The site addressed here, on the VRR-NUC domain-containing protein from Thomasclavelia, poses a problem of mixed chemistry. Hydrophobic side chains lie among charged and polar ones across a helix, several strands and their loops, so a binder has to cover the former without leaving the latter buried and unpaired.

Target sequence: MNPETKLQNEIMVKMSELGCIPMRRNVGLFYTQNMIPIHIGTEGEPDIEIICPNGKVLWYEIKTKKGVTRDKQDRFHNELRKLGHLVFVVRSVEQAEQIYNTYVGQTT

Starting minibinder, 90 residues: SRERRLRRFARRAGAQFKRENFPDARPRFRRRVVGGHVFFVDIFPGRRRTTVAVFALTRRGRYFAREVFYNSGKRHLLRIILRHIARKLQ

Co-folded model of the target and the binder:
Amino acid sequence: MNPETKLQNEIMVKMSELGCIPMRRNVGLFYTQNMIPIHIGTEGEPDIEIICPNGKVLWYEIKTKKGVTRDKQDRFHNELRKLGHLVFVVRSVEQAEQIYNTYVGQTT
Amino acid sequence: SRERRLRRFARRAGAQFKRENFPDARPRFRRRVVGGHVFFVDIFPGRRRTTVAVFALTRRGRYFAREVFYNSGKRHLLRIILRHIARKLQ
Repeated sequence: MNPETKLQNEIMVKMSELGCIPMRRNVGLFYTQNMIPIHIGTEGEPDIEIICPNGKVLWYEIKTKKGVTRDKQDRFHNELRKLGHLVFVVRSVEQAEQIYNTYVGQTT
Repeated sequence: SRERRLRRFARRAGAQFKRENFPDARPRFRRRVVGGHVFFVDIFPGRRRTTVAVFALTRRGRYFAREVFYNSGKRHLLRIILRHIARKLQ
């Protein structure tokens, strides 16, 4: 399991523990029965969509410390932000929790 | 049929997901209808966390797949998740 996928798994677990429902996109290639590659998501969409309390939704793109977003990811993330969605590049489990506390965990 | 095509995709994609993530597991494969949409799901129960691979078709007939976690004691969350997805697929 590569480091980015391992981090995604850890973030999925943390967000679930915080009471959210994380959903990971599988943007990999799946072969049909005729061996034709198919894509099951929109290129550039963030790795994880997280349904949170109080009607909040977080979108996390997961990168290791050396990873960078690509041009297509940047464009898609910007379109989501224009529509009012909460989109973040997340590089650690601690950062994922901090974002949750800032944007979801607030009361009153 | 449209549903048969989805089922074949779910079987193949689910088998790949199992091989990569849960090679020793025996998932529960289920058909669900929620919010007017047919879903096929592979359910991988764990001690504390249940993992579900969710498969559907978009309105235009394109394949849709997600990996979802929920607490193993909160089985009601699967239906809530599927209803959320169904609204997005309309």

All structures and binding outcomes here are computed predictions, and none has been measured in an experiment.

In the starting model, the binder's fourth strand runs along target Pro22 to Arg25, its first helix rests on target Phe30, and its second helix covers target Ile21, Met23 and Ile51. Each trial makes one or more substitutions in the incumbent, the best binder so far, and is judged against it.

Trial 1 makes F69V in the fourth strand, where Phe69 lies against target Met12, Val13 and Pro22. The substitution is predicted to be neutral, and the start remains the incumbent. Val69 touches target Met12 and Ser16 and forms a backbone hydrogen bond with Pro22, which may offset the loss of the ring's packing.

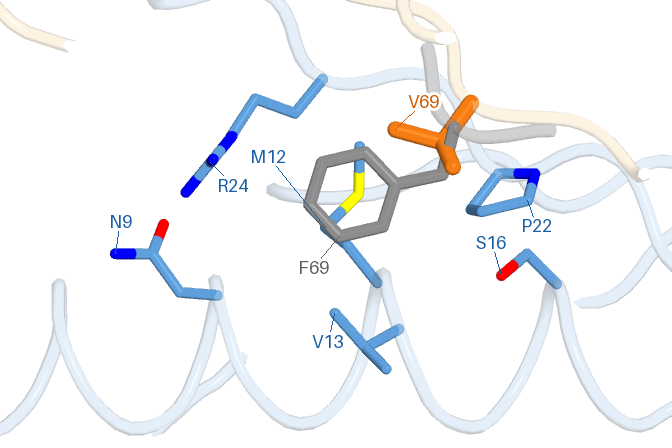
F69V, with the old side chain in gray, the new one in orange, and target residues including Met12, Val13, Ser16 and Pro22 in blue. The close-ups each come from a single predicted structure, whose polar contacts are dashed; some don't hold up in repeat predictions, and the text doesn't count them.

Trial 2 tests I81A in the second helix, where Ile81 rests on target Ile21. Computed binding goes up sharply, and this variant becomes the incumbent. Ala81 only grazes target Ile21, Met23 and Ile51, but binder Ile80 now reaches target Ile21. The smaller side chain probably lets the helix settle more comfortably on this hydrophobic patch.

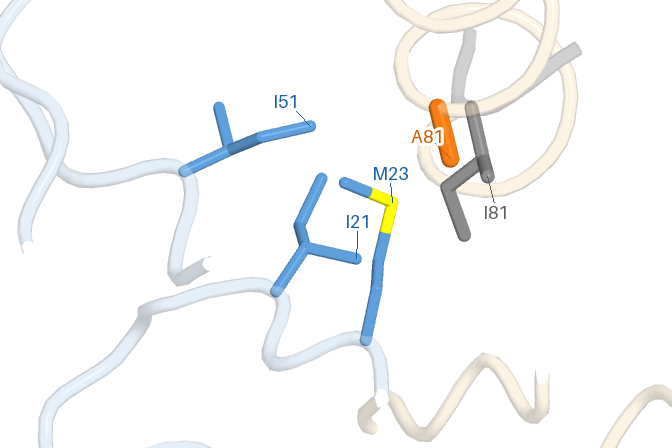
I81A beside target Ile21, Met23 and Ile51.

Trial 3 introduces H84W a turn further along that helix. His84 contacts target Met23, Glu49 and Ile51 and hydrogen-bonds to the glutamate. Predicted affinity decreases, so histidine stays. Trp84 retains all these interactions and adds target Val57, so the contacts do not explain the decline, though the larger ring may fit awkwardly.

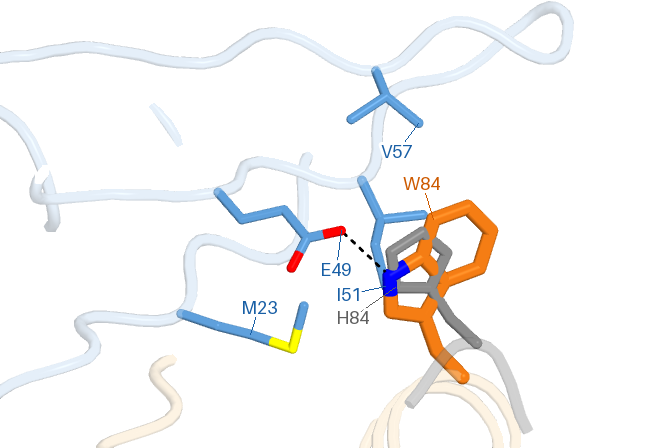
H84W with target Met23, Glu49, Ile51 and Val57.

Trial 4 makes R49V in the third strand, replacing an arginine that hydrogen-bonds to target Ser16. The change is predicted to be beneficial and is carried forward. Val49 sits against target Ser16, and binder Arg48 gains a salt bridge to target Glu17, while binder Val68 loses its packing against target Met23. A compact side chain may suit the surface of the target helix and leave the neighboring arginine freer to pair.

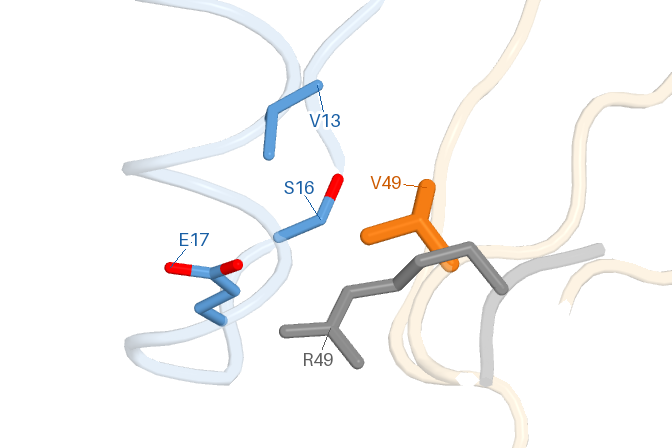
R49V next to target Val13, Ser16 and Glu17.

Trial 5 combines F64I in the fourth strand with L77I in the second helix. Phe64 touches target His39, and Leu77 touches target Ile21. Computed binding goes down steeply, and both are dropped. The binder cannot be placed reliably, so there are no new contacts to read. Losing the aromatic ring or adding a beta-branched residue to a helix could be responsible, but the pair does not separate the two.

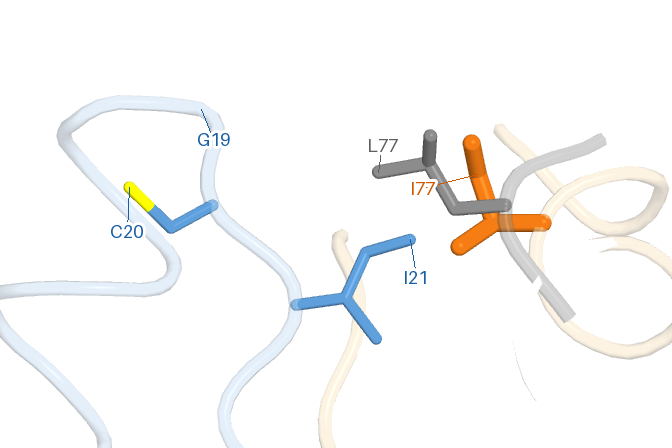
The L77I substitution near target Gly19, Cys20 and Ile21.

Trial 6, Y63F, removes a hydroxyl from the fourth strand, where Tyr63 meets target Met35 and shares a backbone hydrogen bond with target Ile38. Predicted affinity is essentially unchanged, and the incumbent stands. Phe63 leans on target Ile38 instead, suggesting that the hydroxyl matters little beside this hydrophobic loop.

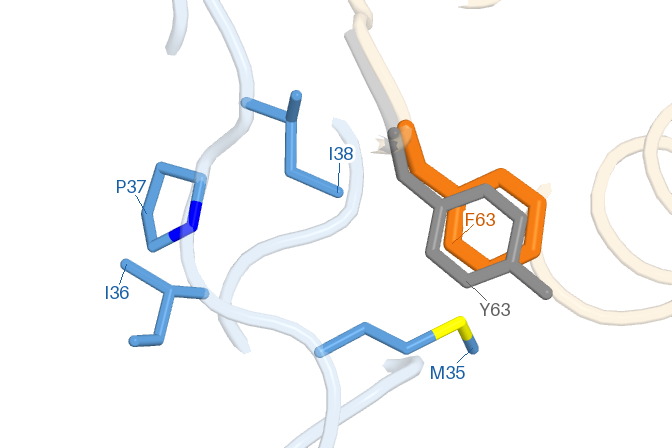
Y63F alongside target Met35, Ile36, Pro37 and Ile38.

Trial 7 pairs F17V in the first helix with A65E in the fourth strand. Phe17 covers target Val27, while Ala65 lightly brushes target Arg25 and Val27. The pair is predicted to be severely damaging and is discarded. No dependable bound arrangement emerges. Either shrinking the hydrophobic cover or forcing a carboxylate against the target valine could plausibly disrupt this region.

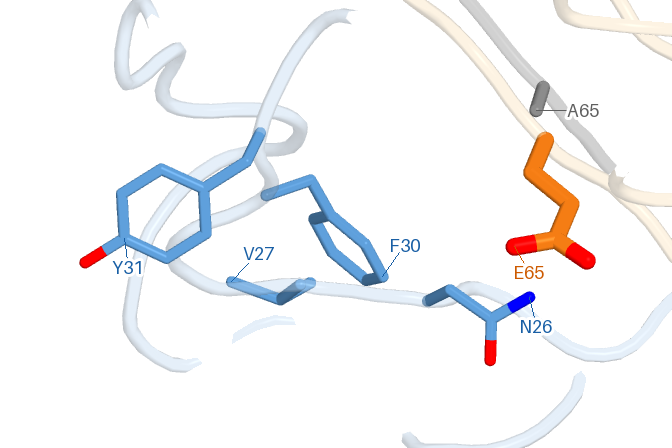
A65E with target Asn26, Val27, Phe30 and Tyr31.

Trial 8 makes R66S and N71H, both in the fourth strand. Arg66 lies along target Arg25 and hydrogen-bonds to the backbone of target Ile40, whereas Asn71 scarcely reaches target Ser16 and Glu17. Computed binding goes down, and neither is kept. Ser66 bonds to the backbone of target Arg24 instead, and His71 remains peripheral. Binder Val49 and Val68 gain packing, but binder Lys88 approaches the like charge of target Arg25. Losing the arginine's reach is a likely cause, although it is not tested alone.

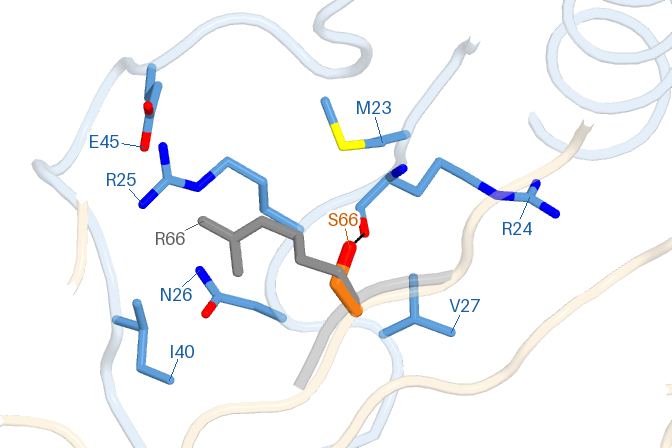
R66S among target Arg24, Arg25, Ile40 and Glu45.

Trial 9 changes the same strand with F64Y and F69M. Phe64 contacts target His39, and Phe69 contacts target Met12, Val13 and Pro22, with a backbone hydrogen bond to the proline. Predicted affinity increases, and both substitutions enter the incumbent. Tyr64 stays on target His39. Met69 keeps the backbone bond, fits against target Met12, Val13 and Ser16, and adds a hydrogen bond from its backbone to that serine. Binder Glu67 gains packing with target Met12 and Asn26, and binder Phe17 also reaches that asparagine, while binder Ala13 leaves target Phe30. Flexible methionine may help the strand seat itself, but the credit belongs to the pair.

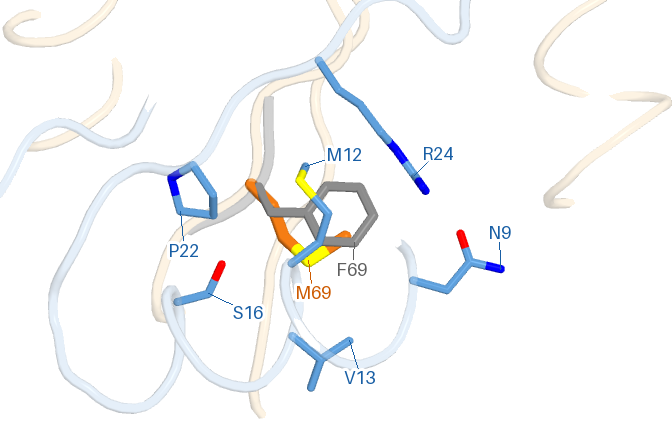
F69M facing target Met12, Val13, Ser16 and Pro22.

Trial 10 brings together R5N in the first helix and K74Y in a loop. Arg5 has no lasting contact with the target, and Lys74 just skims target Gly19. Computed binding holds level, so neither is adopted. Neither new residue engages the target steadily, and binder Tyr64 slips off target His39. Both substituted positions seem too peripheral to matter much.

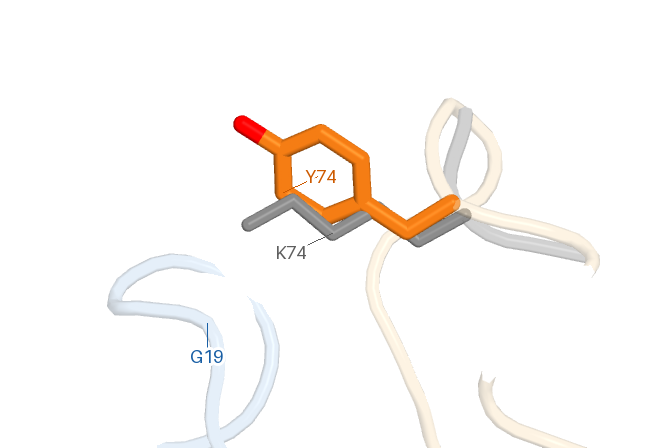
K74Y near target Gly19.

Trial 11 places H84P in the second helix, replacing the histidine that touches target Met23 and Ile51 and hydrogen-bonds to target Glu49. This is predicted to be deleterious, and the incumbent is retained. Pro84 makes only glancing contact with target Ile51. Elsewhere, packing is lost at target Asn26 and His39 and gained at Val13 and Met23. Proline cannot donate the hydrogen bond and may distort the helix. Since tryptophan keeps the bond and also fares worse, shape probably matters as well.

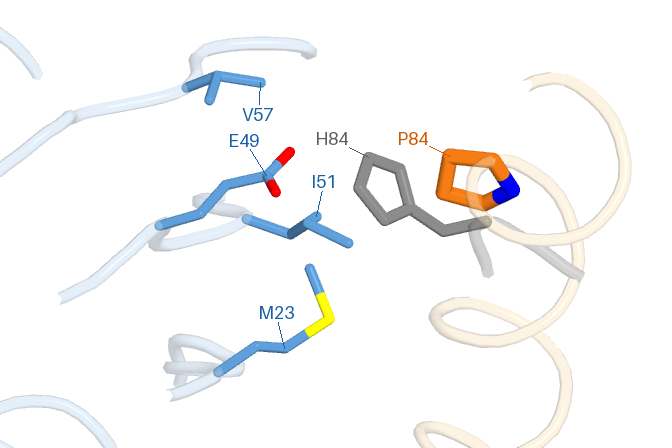
H84P with target Met23, Glu49, Ile51 and Val57.

Trial 12 tries V49I, lengthening the third-strand side chain that sits on target Ser16. Predicted affinity hardly moves, and valine stays. Ile49 touches the same serine, while binder Glu67 and Met69 lose some packing against the target helix. The extra carbon appears to find nothing useful to cover.

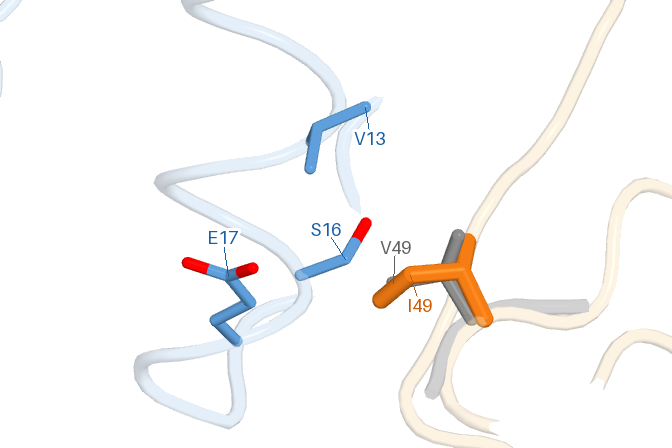
V49I beside target Val13, Ser16 and Glu17.

Trial 13 applies L77A to the second helix, where Leu77 lies on target Ile21. The substitution is predicted to be tolerated, without a gain that would change the incumbent. Ala77 hardly reaches target Ile21, but binder Tyr70 and Lys74 move onto it, and the lysine hydrogen-bonds to the backbone of target Gly19. Some packing at target Met12, Ser16 and His39 is lost. Nearby residues seem able to stand in for the leucine.

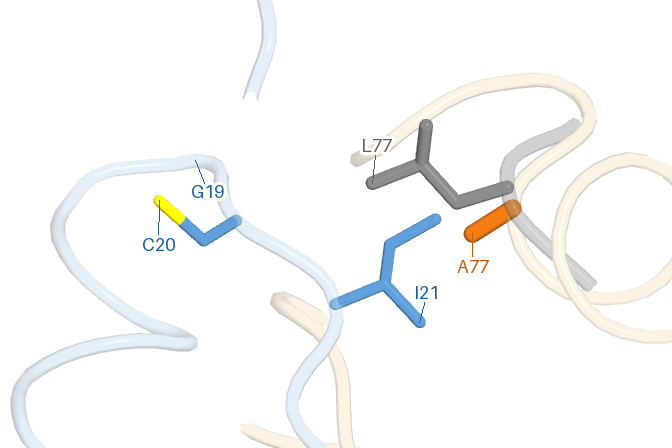
L77A with target Gly19, Cys20 and Ile21.

Trial 14 makes R48L in a loop, where Arg48 forms a salt bridge with target Glu17. Computed binding stays about the same, and arginine is kept. Leu48 finds no stable partner, binder Val49 leaves target Ser16, and binder Val68 regains target Met23. The salt bridge probably contributes little overall, as is common for charge pairs exposed to water.

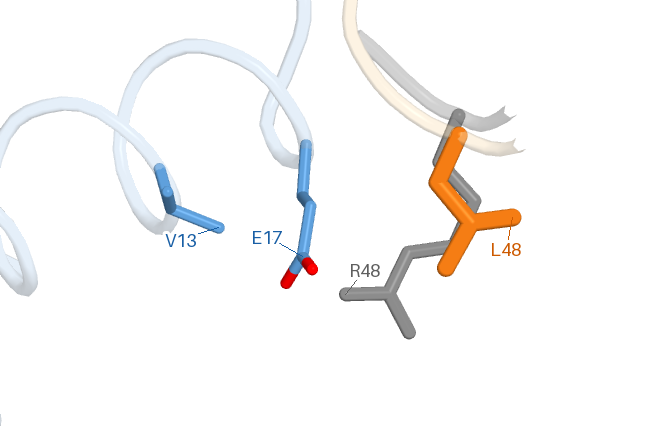
R48L near target Val13 and Glu17.

Trial 15 tests F9I in the first helix, where Phe9 contacts target Tyr31 and Ile38. The change is predicted to be neutral and is not taken up. Ile9 only brushes target Ile38, and binder Tyr64 loses target His39. The ring at position 9 apparently contributes less than its contacts suggest.

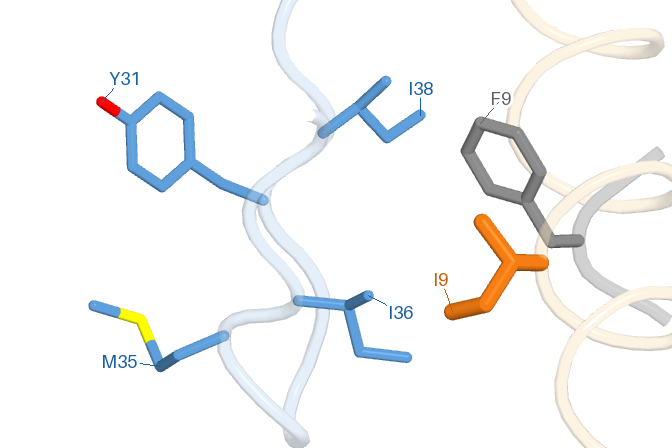
F9I with target Tyr31, Met35, Ile36 and Ile38.

Trial 16 combines G61I and V68N in the fourth strand. Gly61 makes no persistent target contact, and Val68 lightly touches target Ile21, Pro22 and Met23. Predicted affinity decreases greatly, and the pair is set aside. The modelled placement is too uncertain to assign contacts. A polar amide may be costly beside this hydrophobic stretch, or the fold may need glycine's small size and flexibility.

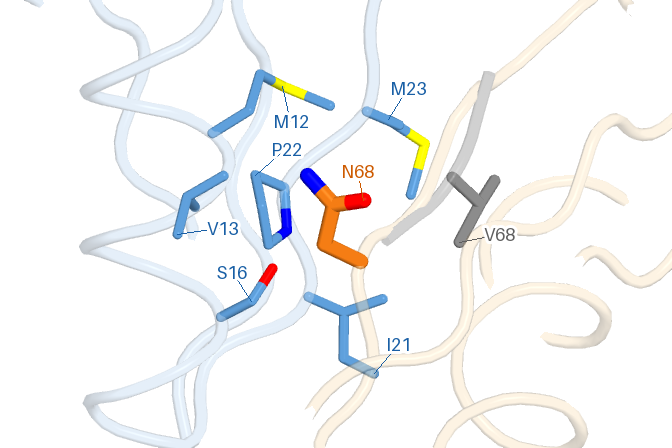
V68N, with the variant laid onto the earlier design's pose, near target Ile21, Pro22 and Met23.

Trial 17 joins V49I in the third strand to L77H in the second helix. Val49 touches target Ser16, and Leu77 touches target Ile21. There is no clear change in computed binding, so the incumbent stands. Both new residues keep those partners. Binder Phe9 gains target Phe30, while some packing at target Met12, Ser16 and His39 is lost. Position 77 appears permissive, which casts suspicion on F64I in trial 5 without proving it responsible.

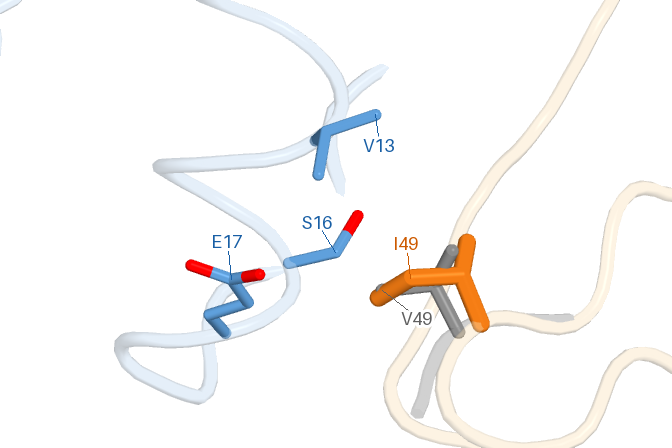
V49I facing target Val13, Ser16 and Glu17.

The best design overall is the incumbent from trial 9. It carries R49V, F64Y, F69M and I81A, and its predicted binding is far better than that of the start, with a confidently modelled interface.

Final sequence: SRERRLRRFARRAGAQFKRENFPDARPRFRRRVVGGHVFFVDIFPGRRVTTVAVFALTRRGRYYAREVMYNSGKRHLLRIALRHIARKLQ

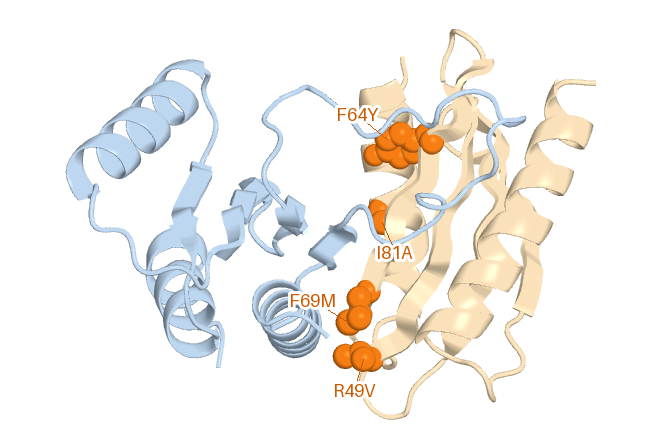
The whole final complex, with the target in pale blue, the binder in pale orange, and side chains that differ from the start as orange spheres.

The predictions favor a binder whose fourth strand hydrogen-bonds to the backbone of target Pro22, Arg24 and His39. Along that strand, binder Arg66 and Glu67 supply complementary charges for target Glu45 and Arg24, respectively. Position 63 accepts either aromatic residue tried, and position 69 takes a hydrophobic side chain against target Met12, with Met69 and Tyr64 together faring best. On the second helix, the predictions favor small alanine at 81 over target Ile21 and histidine at 84 beside target Met23, Glu49 and Ile51, with binder Lys88 also pairing with the glutamate. At binder position 49, valine or isoleucine suits target Ser16 better than arginine does. Binder positions 5, 9, 48, 74 and 77 appear to allow some latitude.

The predictions argue against isoleucine at 81 and against tryptophan or proline at 84. Less certainly, because the evidence comes from paired substitutions, they also discourage shortening binder Arg66, removing the rings at 17 or 64, replacing Gly61, and putting charged or polar groups at 65 or 68, where the binder faces hydrophobic parts of the target.